Minibinder design against a FeoA-like protein

The target was the ferrous iron transporter FeoA-like domain-containing protein from Eubacteriales.

Target sequence: MILSDGRIGDTYVVAGLHLDEGITRRLEALGIFEGTKVKIMNMKKNGAVIIKVRGTRWALGREFASGIEAEEWQNETDN

Starting binder sequence: QSLKEIVEELEEKVADFFPNHIVPFEVAVEGGKPVLELTVIDKKGEEFYYYVDIATKNVYDADTGELVTSLQ

The two are predicted to dock like this:
């Protein structure tokens, strides 16, 4: 799924970045990469998504939120 | 209204003002007062720096100090 299809209040795990190389490298350097947990705090009508990553809040414009592949986070991995 | 709630409201308004960007938020102190620091990243990966005076809700260019807008 893509992050912009997520639900407010839910936590996801980044499964991939489908963005231009420059942006991808910037996000990775800033700590957003495969395996990063991301909580959706809000979703704006303009398509922007407010997320929380390791206690830091981010606004992601629509193009970027739709280019982040995400999976639902589950406490119970392989249990 | 708590500082946390004020900051979160400002972050929401920043997302409206920069709808096509990536904006990580950081609360800091500038000139002895709390500010919301903005690193605004565009589609080309270029970075621009602003800060929000939390008390006035004014947005300033971090390099020039010029007023950009108000989030009131």
């Amino acid at each position: 799924m893509i992050l912009s299809d997520g639900r407010i209040g839910d936590t996801y795990v980044v499964a991939g970045l489908h963005l231009d190389e420059g942006i991808t490298r910037r996000l990775e350097a800033l700590g957003i990469f495969e395996g990063t947990k991301v909580k959706i705090m809000n979703m704006k009508k303009n398509g922007a998504v407010i997320i929380k990553v390791r206690g830091t809040r981010w606004a992601l414009g629509r193009e970027f939120a739709s280019g982040i592949e995400a999976e639902e986070w589950q406490n119970e991995t392989d249990n | 209204q708590s500082l946390k709630e004020i900051v979160e409201e400002l972050e929401e308004k920043v997302a409206d003002f920069f709808p096509n960007h990536i904006v990580p938020f950081e609360v800091a102190v500038e000139g002895g007062k709390p500010v919301l620091e903005l690193t605004v990243i565009d589609k080309k990966g270029e970075e621009f720096y602003y800060y929000v005076d939390i008390a006035t809700k004014n947005v300033y260019d971090a390099d020039t100090g010029e007023l950009v807008t108000s989030l009131q």

Every statement about binding here rests on computed structures and rankings, not on experimental measurement.

The first variant combined Glu12→Trp, Ala15→Asn and His21→Ile in the binder and ranked far lower than the starting design, which remained the reference. On the binder's helix, Glu12 had formed a hydrogen bond to target Asn42 and a salt bridge to Lys44, and tryptophan traded these for broader packing. Asn15 touched target Ala59 instead of Lys44, while loop position 21 lost its backbone hydrogen bond to target Gly61. The added packing apparently could not repay the lost polar bonds.

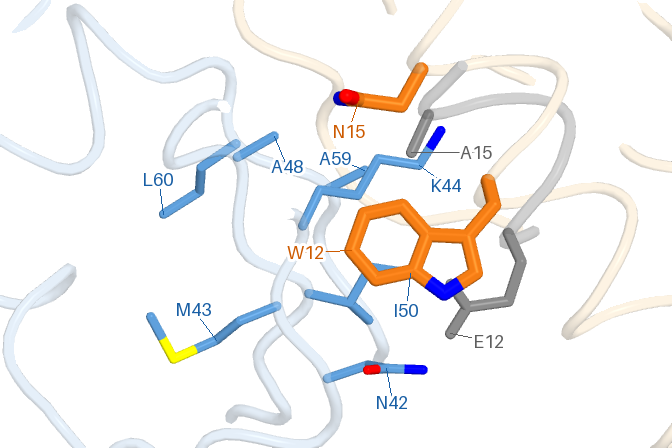
Glu12→Trp and Ala15→Asn, with old side chains in gray, new ones in orange and target residues, including Asn42, Lys44 and Ala59, in blue. These views use one predicted model apiece and draw its polar contacts as dashes; some don't hold up in repeat predictions, and the text doesn't count them.

His21→Asn, Phe25→Tyr and Asp42→Thr together were predicted to destabilize the complex severely. Asn21 preserved the backbone bond to target Gly61. In the binder's first strand, Tyr25 still met target Arg57 and Trp58 but lost phenylalanine's contact with Ala59, perhaps because a hydroxyl suited that nonpolar spot poorly. Position 42 only grazed the target before and after, though its replacement may also have contributed.

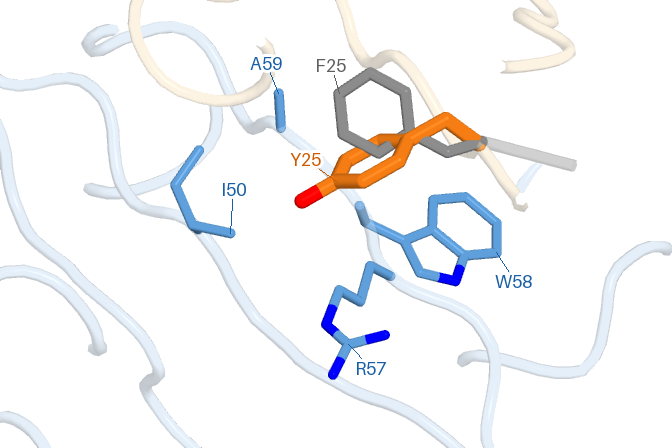
Phe25→Tyr beside target Ile50, Arg57, Trp58 and Ala59.

Glu11→Asp, Glu12→Gln and His21→Leu gave a large predicted loss. Asp11 retained the salt bridge to target Arg57, and Leu21 the backbone bond to Gly61. Gln12 hydrogen-bonded to target Asn42 and Lys44 but, being neutral, could not form the salt bridge. That missing charge was a plausible cause, although binder Glu8 and Ala15 also lost packing.

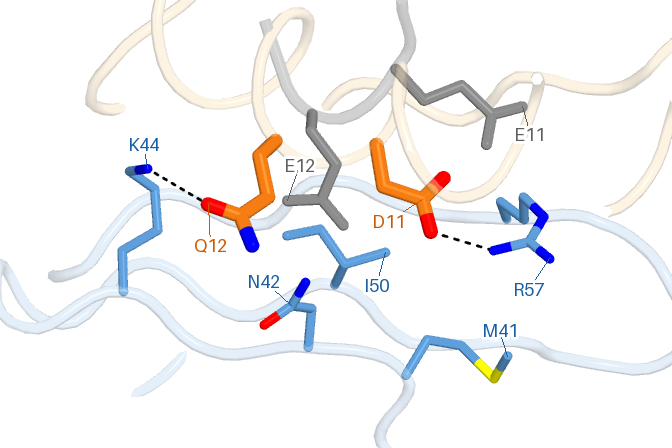
Glu12→Gln and Glu11→Asp with target Asn42, Lys44, Ile50 and Arg57.

Pro24→Ile alone was predicted to stabilize the complex and became the reference. Both side chains rested against target Trp58, so the contacts did not explain the gain. Position 24 lay between binder Val23 and Phe25, whose backbones bonded to a target strand at Ala59 and Arg57. Proline fits strands poorly, and removing it may have eased this pairing.

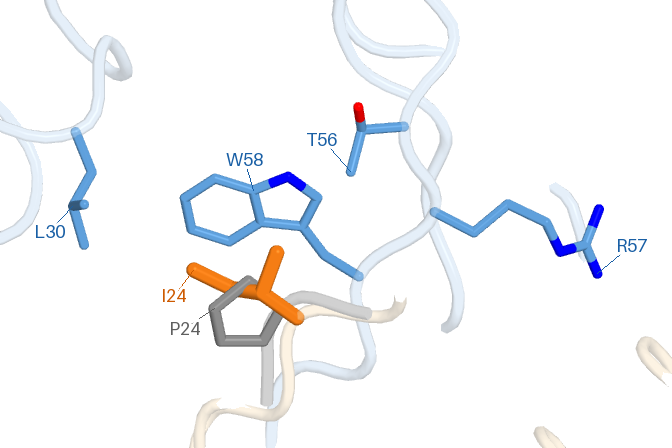
Pro24→Ile near target Leu30, Thr56, Arg57 and Trp58.

A variant with Ile24→Leu, Asp42→Tyr and Gly45→Ile ranked far below the new reference. Leu24 stayed against target Trp58 and also reached Thr56. Binder Asp42 and Gly45 had brushed the target's helical surface around Ile23, whereas their bulkier successors made no lasting contact. They may have disturbed the turn between the binder's second and third strands, but no replacement was isolated.

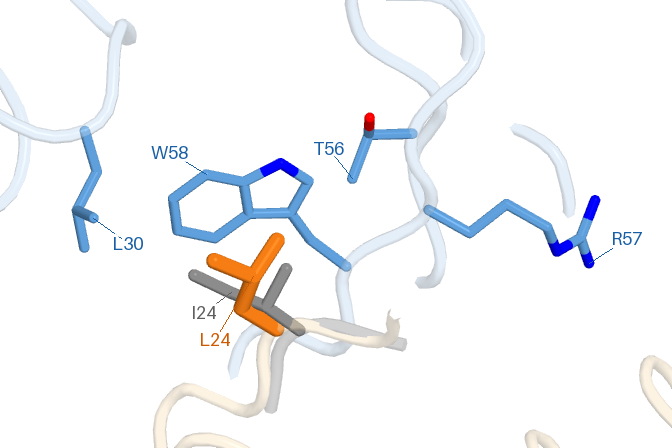
Ile24→Leu with target Leu30, Thr56, Arg57 and Trp58.

The single replacement Ile22→Arg was predicted to be highly damaging. Binder Ile22 had nestled among target Leu27, Trp58, Leu60 and Phe64, and with arginine there the binder could not be placed reliably. The likely reason was the cost of burying a long, charged side chain in a hydrophobic pocket.

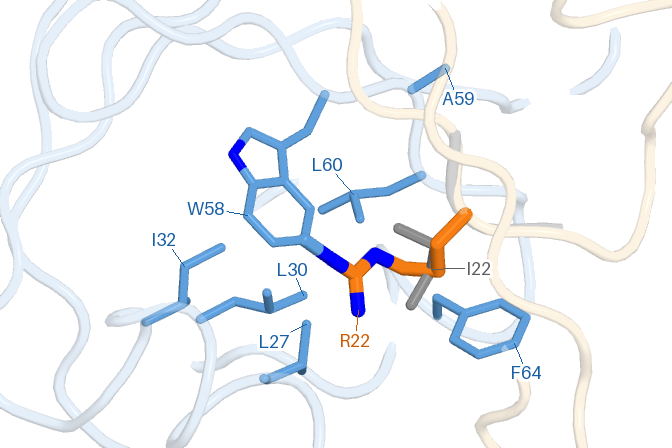
Ile22→Arg and target residues including Leu27, Trp58, Leu60 and Phe64.

His21→Asn, Ile24→Glu and Glu26→Val were predicted to be tolerated, leaving the reference unchanged. Asn21 again held the backbone bond to target Gly61, Glu24 lay against target Thr56 and Trp58, and position 26 had no consistent partner either way. Position 24 thus appeared to accept a charge, which fitted the idea that removing proline had mattered more than adding a hydrophobic group.

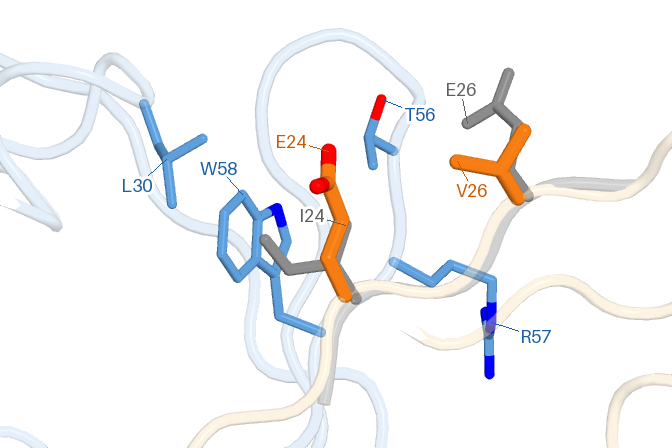
Ile24→Glu and Glu26→Val with target Leu30, Thr56, Arg57 and Trp58.

Glu11→Trp, Glu12→Gly and Phe25→Ile were expected to hurt greatly. Trp11 spread over target Ile50, Arg57 and Trp58 at the expense of the Arg57 salt bridge, and Gly12 gave up the bonds to target Asn42 and Lys44. Ile25 kept its backbone bond but lost the ring's packing along the target strand. Any of these losses could have contributed.

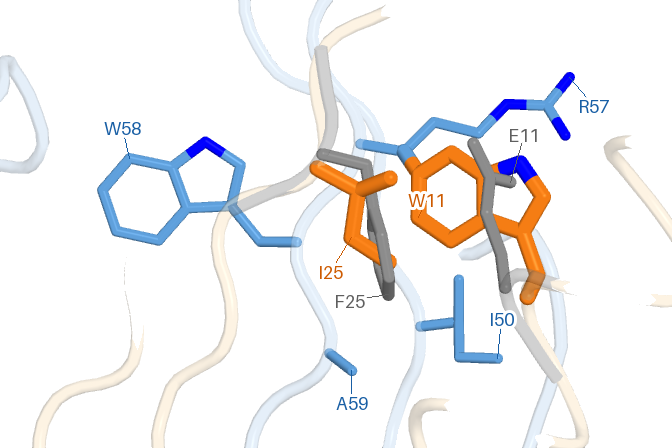
Phe25→Ile and Glu11→Trp beside target Ile50, Arg57, Trp58 and Ala59.

With Val23→Lys alone, the design ranked far lower. The backbone bond to target Ala59 survived, and lysine even added packing there, so the contacts offered no explanation. Valine's preference for strands may have mattered, or a positive charge may have been unwelcome on a target face bearing Lys44 and Arg62.

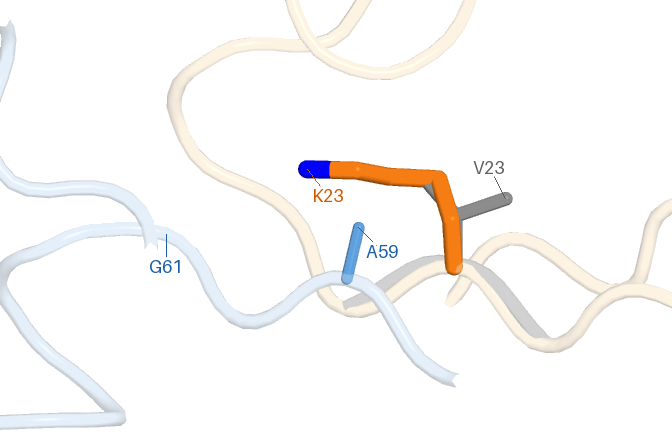
Val23→Lys near target Ala59 and Gly61.

Pro19→His, Asp42→Asn and Gly45→Trp produced a predicted loss. His19, like the loop proline before it, only skimmed the target, and Asn42 remained marginal. Trp45 gained packing against target Gly22 and Ile23, but covering more of that helix did not translate into a better ranking. The source of the penalty was unclear.

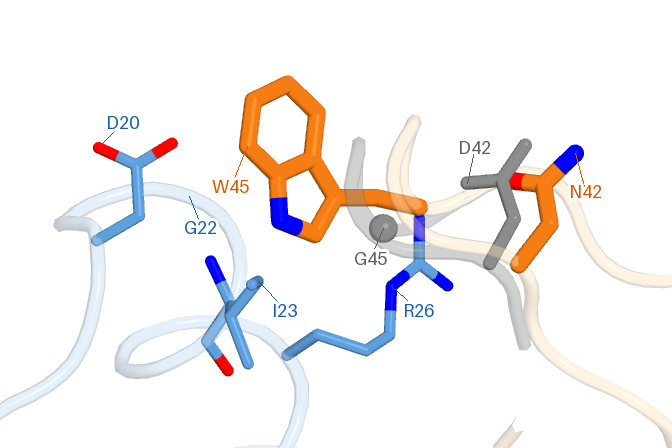
Gly45→Trp and Asp42→Asn with target Asp20, Gly22, Ile23 and Arg26.

Glu12→Asp, Pro19→Ala and Glu47→Leu were predicted to be advantageous, and all three joined Ile24 in the reference. Asp12 lost the hydrogen bond to target Asn42 but kept the Lys44 salt bridge. Ala19 remained peripheral, and Leu47, in the third strand, lay against target Arg26 without the former salt bridge. Elsewhere, binder Asp16 gained a hydrogen bond to target Asn46, and binder Ile22 and Ile41 reached target Ile23. A closer overall fit may have explained the gain, which belonged to the set as a whole.

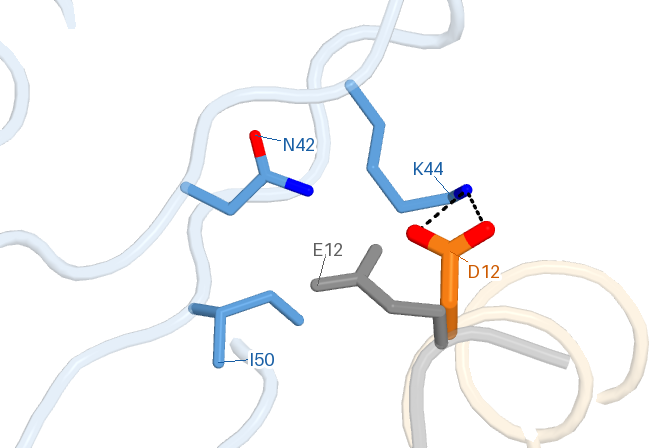
Glu12→Asp beside target Asn42, Lys44 and Ile50.

Glu8→Asp, Asn20→Lys and Ile24→Arg ranked about level with this reference and were not kept. Asp8 exchanged packing for a salt bridge with target Arg57, but binder Lys4 came near the same arginine, possibly offsetting the attraction. Lys20 stayed at the rim, and Arg24 lay against target Thr56 and Trp58, suggesting that position 24 accepted either charge.

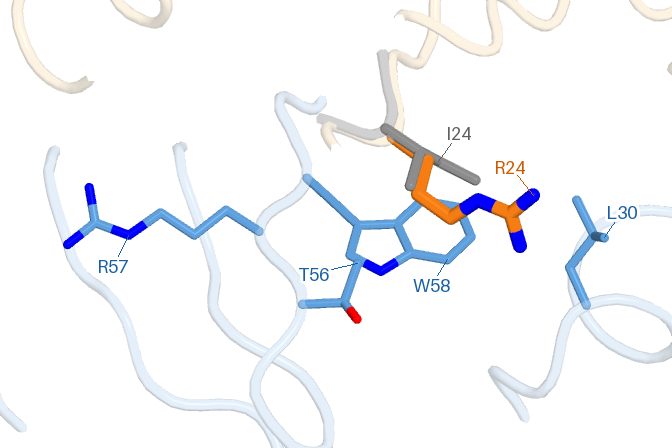
Ile24→Arg near target Leu30, Thr56, Arg57 and Trp58.

Combining Glu8→Asp and Ile24→Arg with Gly45→Ala brought no appreciable predicted change, and the reference stood. Asp8 and Arg24 behaved as before. Ala45 preserved glycine's backbone hydrogen bond to target Arg26 and added contact with Gly22 and Ile23. Meanwhile, binder Ile22 and Ile41 left target Ile23 and the bond to target Asn46 disappeared, so gains and losses may have cancelled.

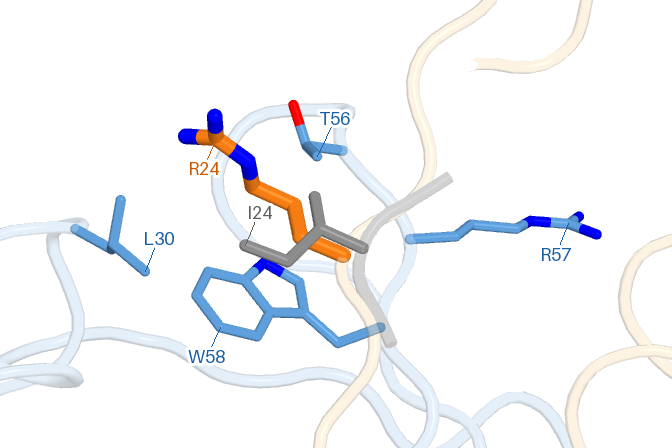
Ile24→Arg in this combination, with target Leu30, Thr56, Arg57 and Trp58.

Val52→Ile was predicted to be neutral and was not adopted. Neither side chain at this third-strand position consistently touched the target, so the conservative change probably had little to act on.

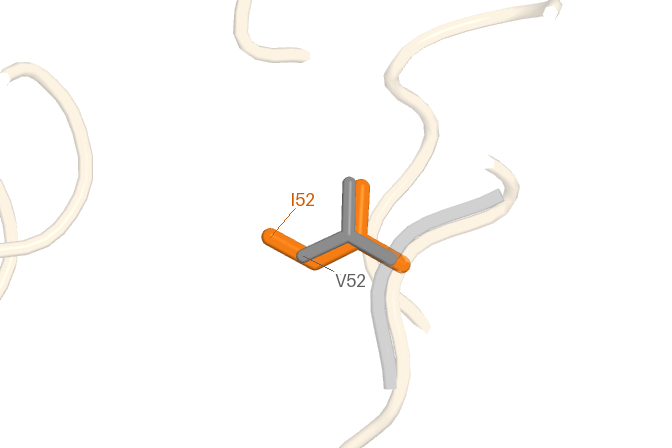
Val52→Ile, with no target residue close enough to draw.

Asn20→Lys, Lys33→Arg and Gly45→Ala ranked far lower. Lys20 remained marginal, position 33 had no lasting target contact, and Ala45 made the same contacts as in the earlier tolerated variant, so the local changes did not account for the drop. On the binder's helix, however, target Lys44 switched from Ala15 and Asp16 to Glu11, and Asp16 lost its bond to target Asn46. That rearrangement may have been costly, but its cause was unresolved.

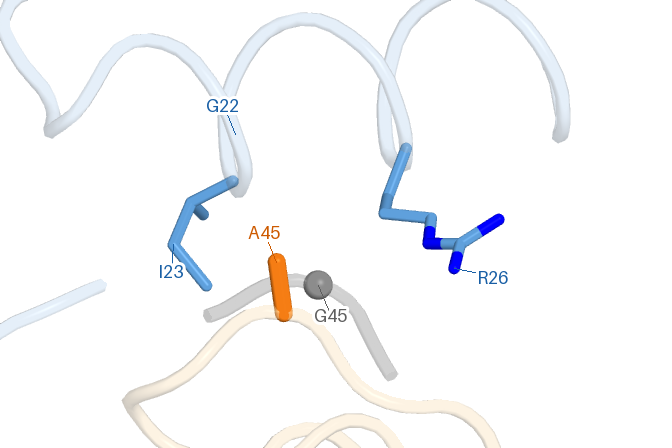
Gly45→Ala beside target Gly22, Ile23 and Arg26.

Glu11→Ile alone was predicted to be tolerated, without displacing the reference. Isoleucine gave up the salt bridge to target Arg57 but still leaned on that side chain and reached target Ile50. Nonpolar packing apparently compensated for the charge pair.

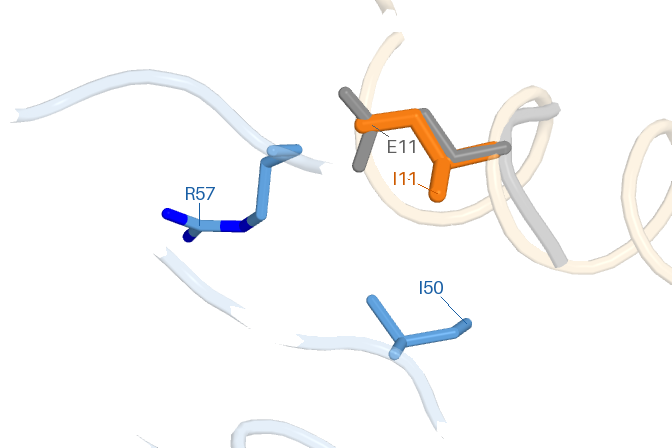
Glu11→Ile with target Ile50 and Arg57.

Asn20→Lys by itself left the ranking essentially unchanged and was not kept. Both residues merely brushed target Phe64 from a binder loop. This replacement alone was therefore unlikely to explain the large predicted loss seen when it accompanied Lys33→Arg and Gly45→Ala.

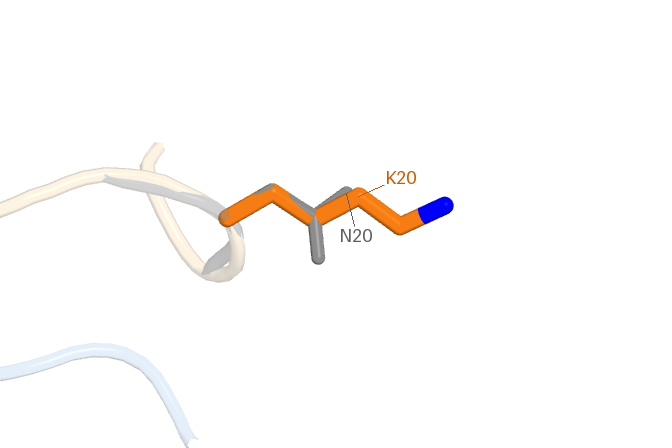
Asn20→Lys, with no target residue near enough to be shown.

The best design carried Glu12→Asp, Pro19→Ala, Pro24→Ile and Glu47→Leu. It ranked far higher than the starting design, and its interface was predicted with confidence.

Final binder sequence: QSLKEIVEELEDKVADFFANHIVIFEVAVEGGKPVLELTVIDKKGELFYYYVDIATKNVYDADTGELVTSLQ

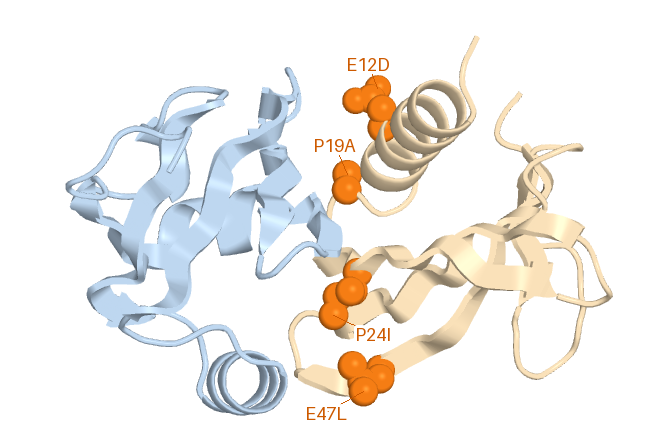
The final complex, with the target in pale blue, the binder in pale orange and side chains that differ from the start as orange spheres.

The predictions favored a binder strand paired with the target, with backbone bonds from binder positions 21, 23 and 25 to target Gly61, Ala59 and Arg57. Along it, they favored hydrophobic Ile22 in the pocket formed by target Ile23, Leu27, Trp58, Leu60 and Phe64, and valine at binder position 23. A positive side chain at either position was enough for a large predicted loss. Binder position 24, against target Trp58, ranked higher with isoleucine than proline and appeared to tolerate glutamate or arginine. Binder Phe25 seemed worth preserving, although it was only replaced in combinations.

On the binder's helix, the predictions favored acidic residues facing target Lys44. Every variant that removed the charge at binder position 12 ranked far lower, always alongside other replacements, and Asp16 was never varied. Position 11 could meet target Arg57 with either an acid or isoleucine. On the other flank, the best design set binder Ile41 against target Ile23 and Arg26, Leu47 against Arg26, and Lys43 against Glu63 and Phe64. Replacing binder Asp42 or putting a bulky residue at position 45 occurred only in lower-ranked combinations, so the predictions leaned toward keeping that aspartate and a small residue at 45.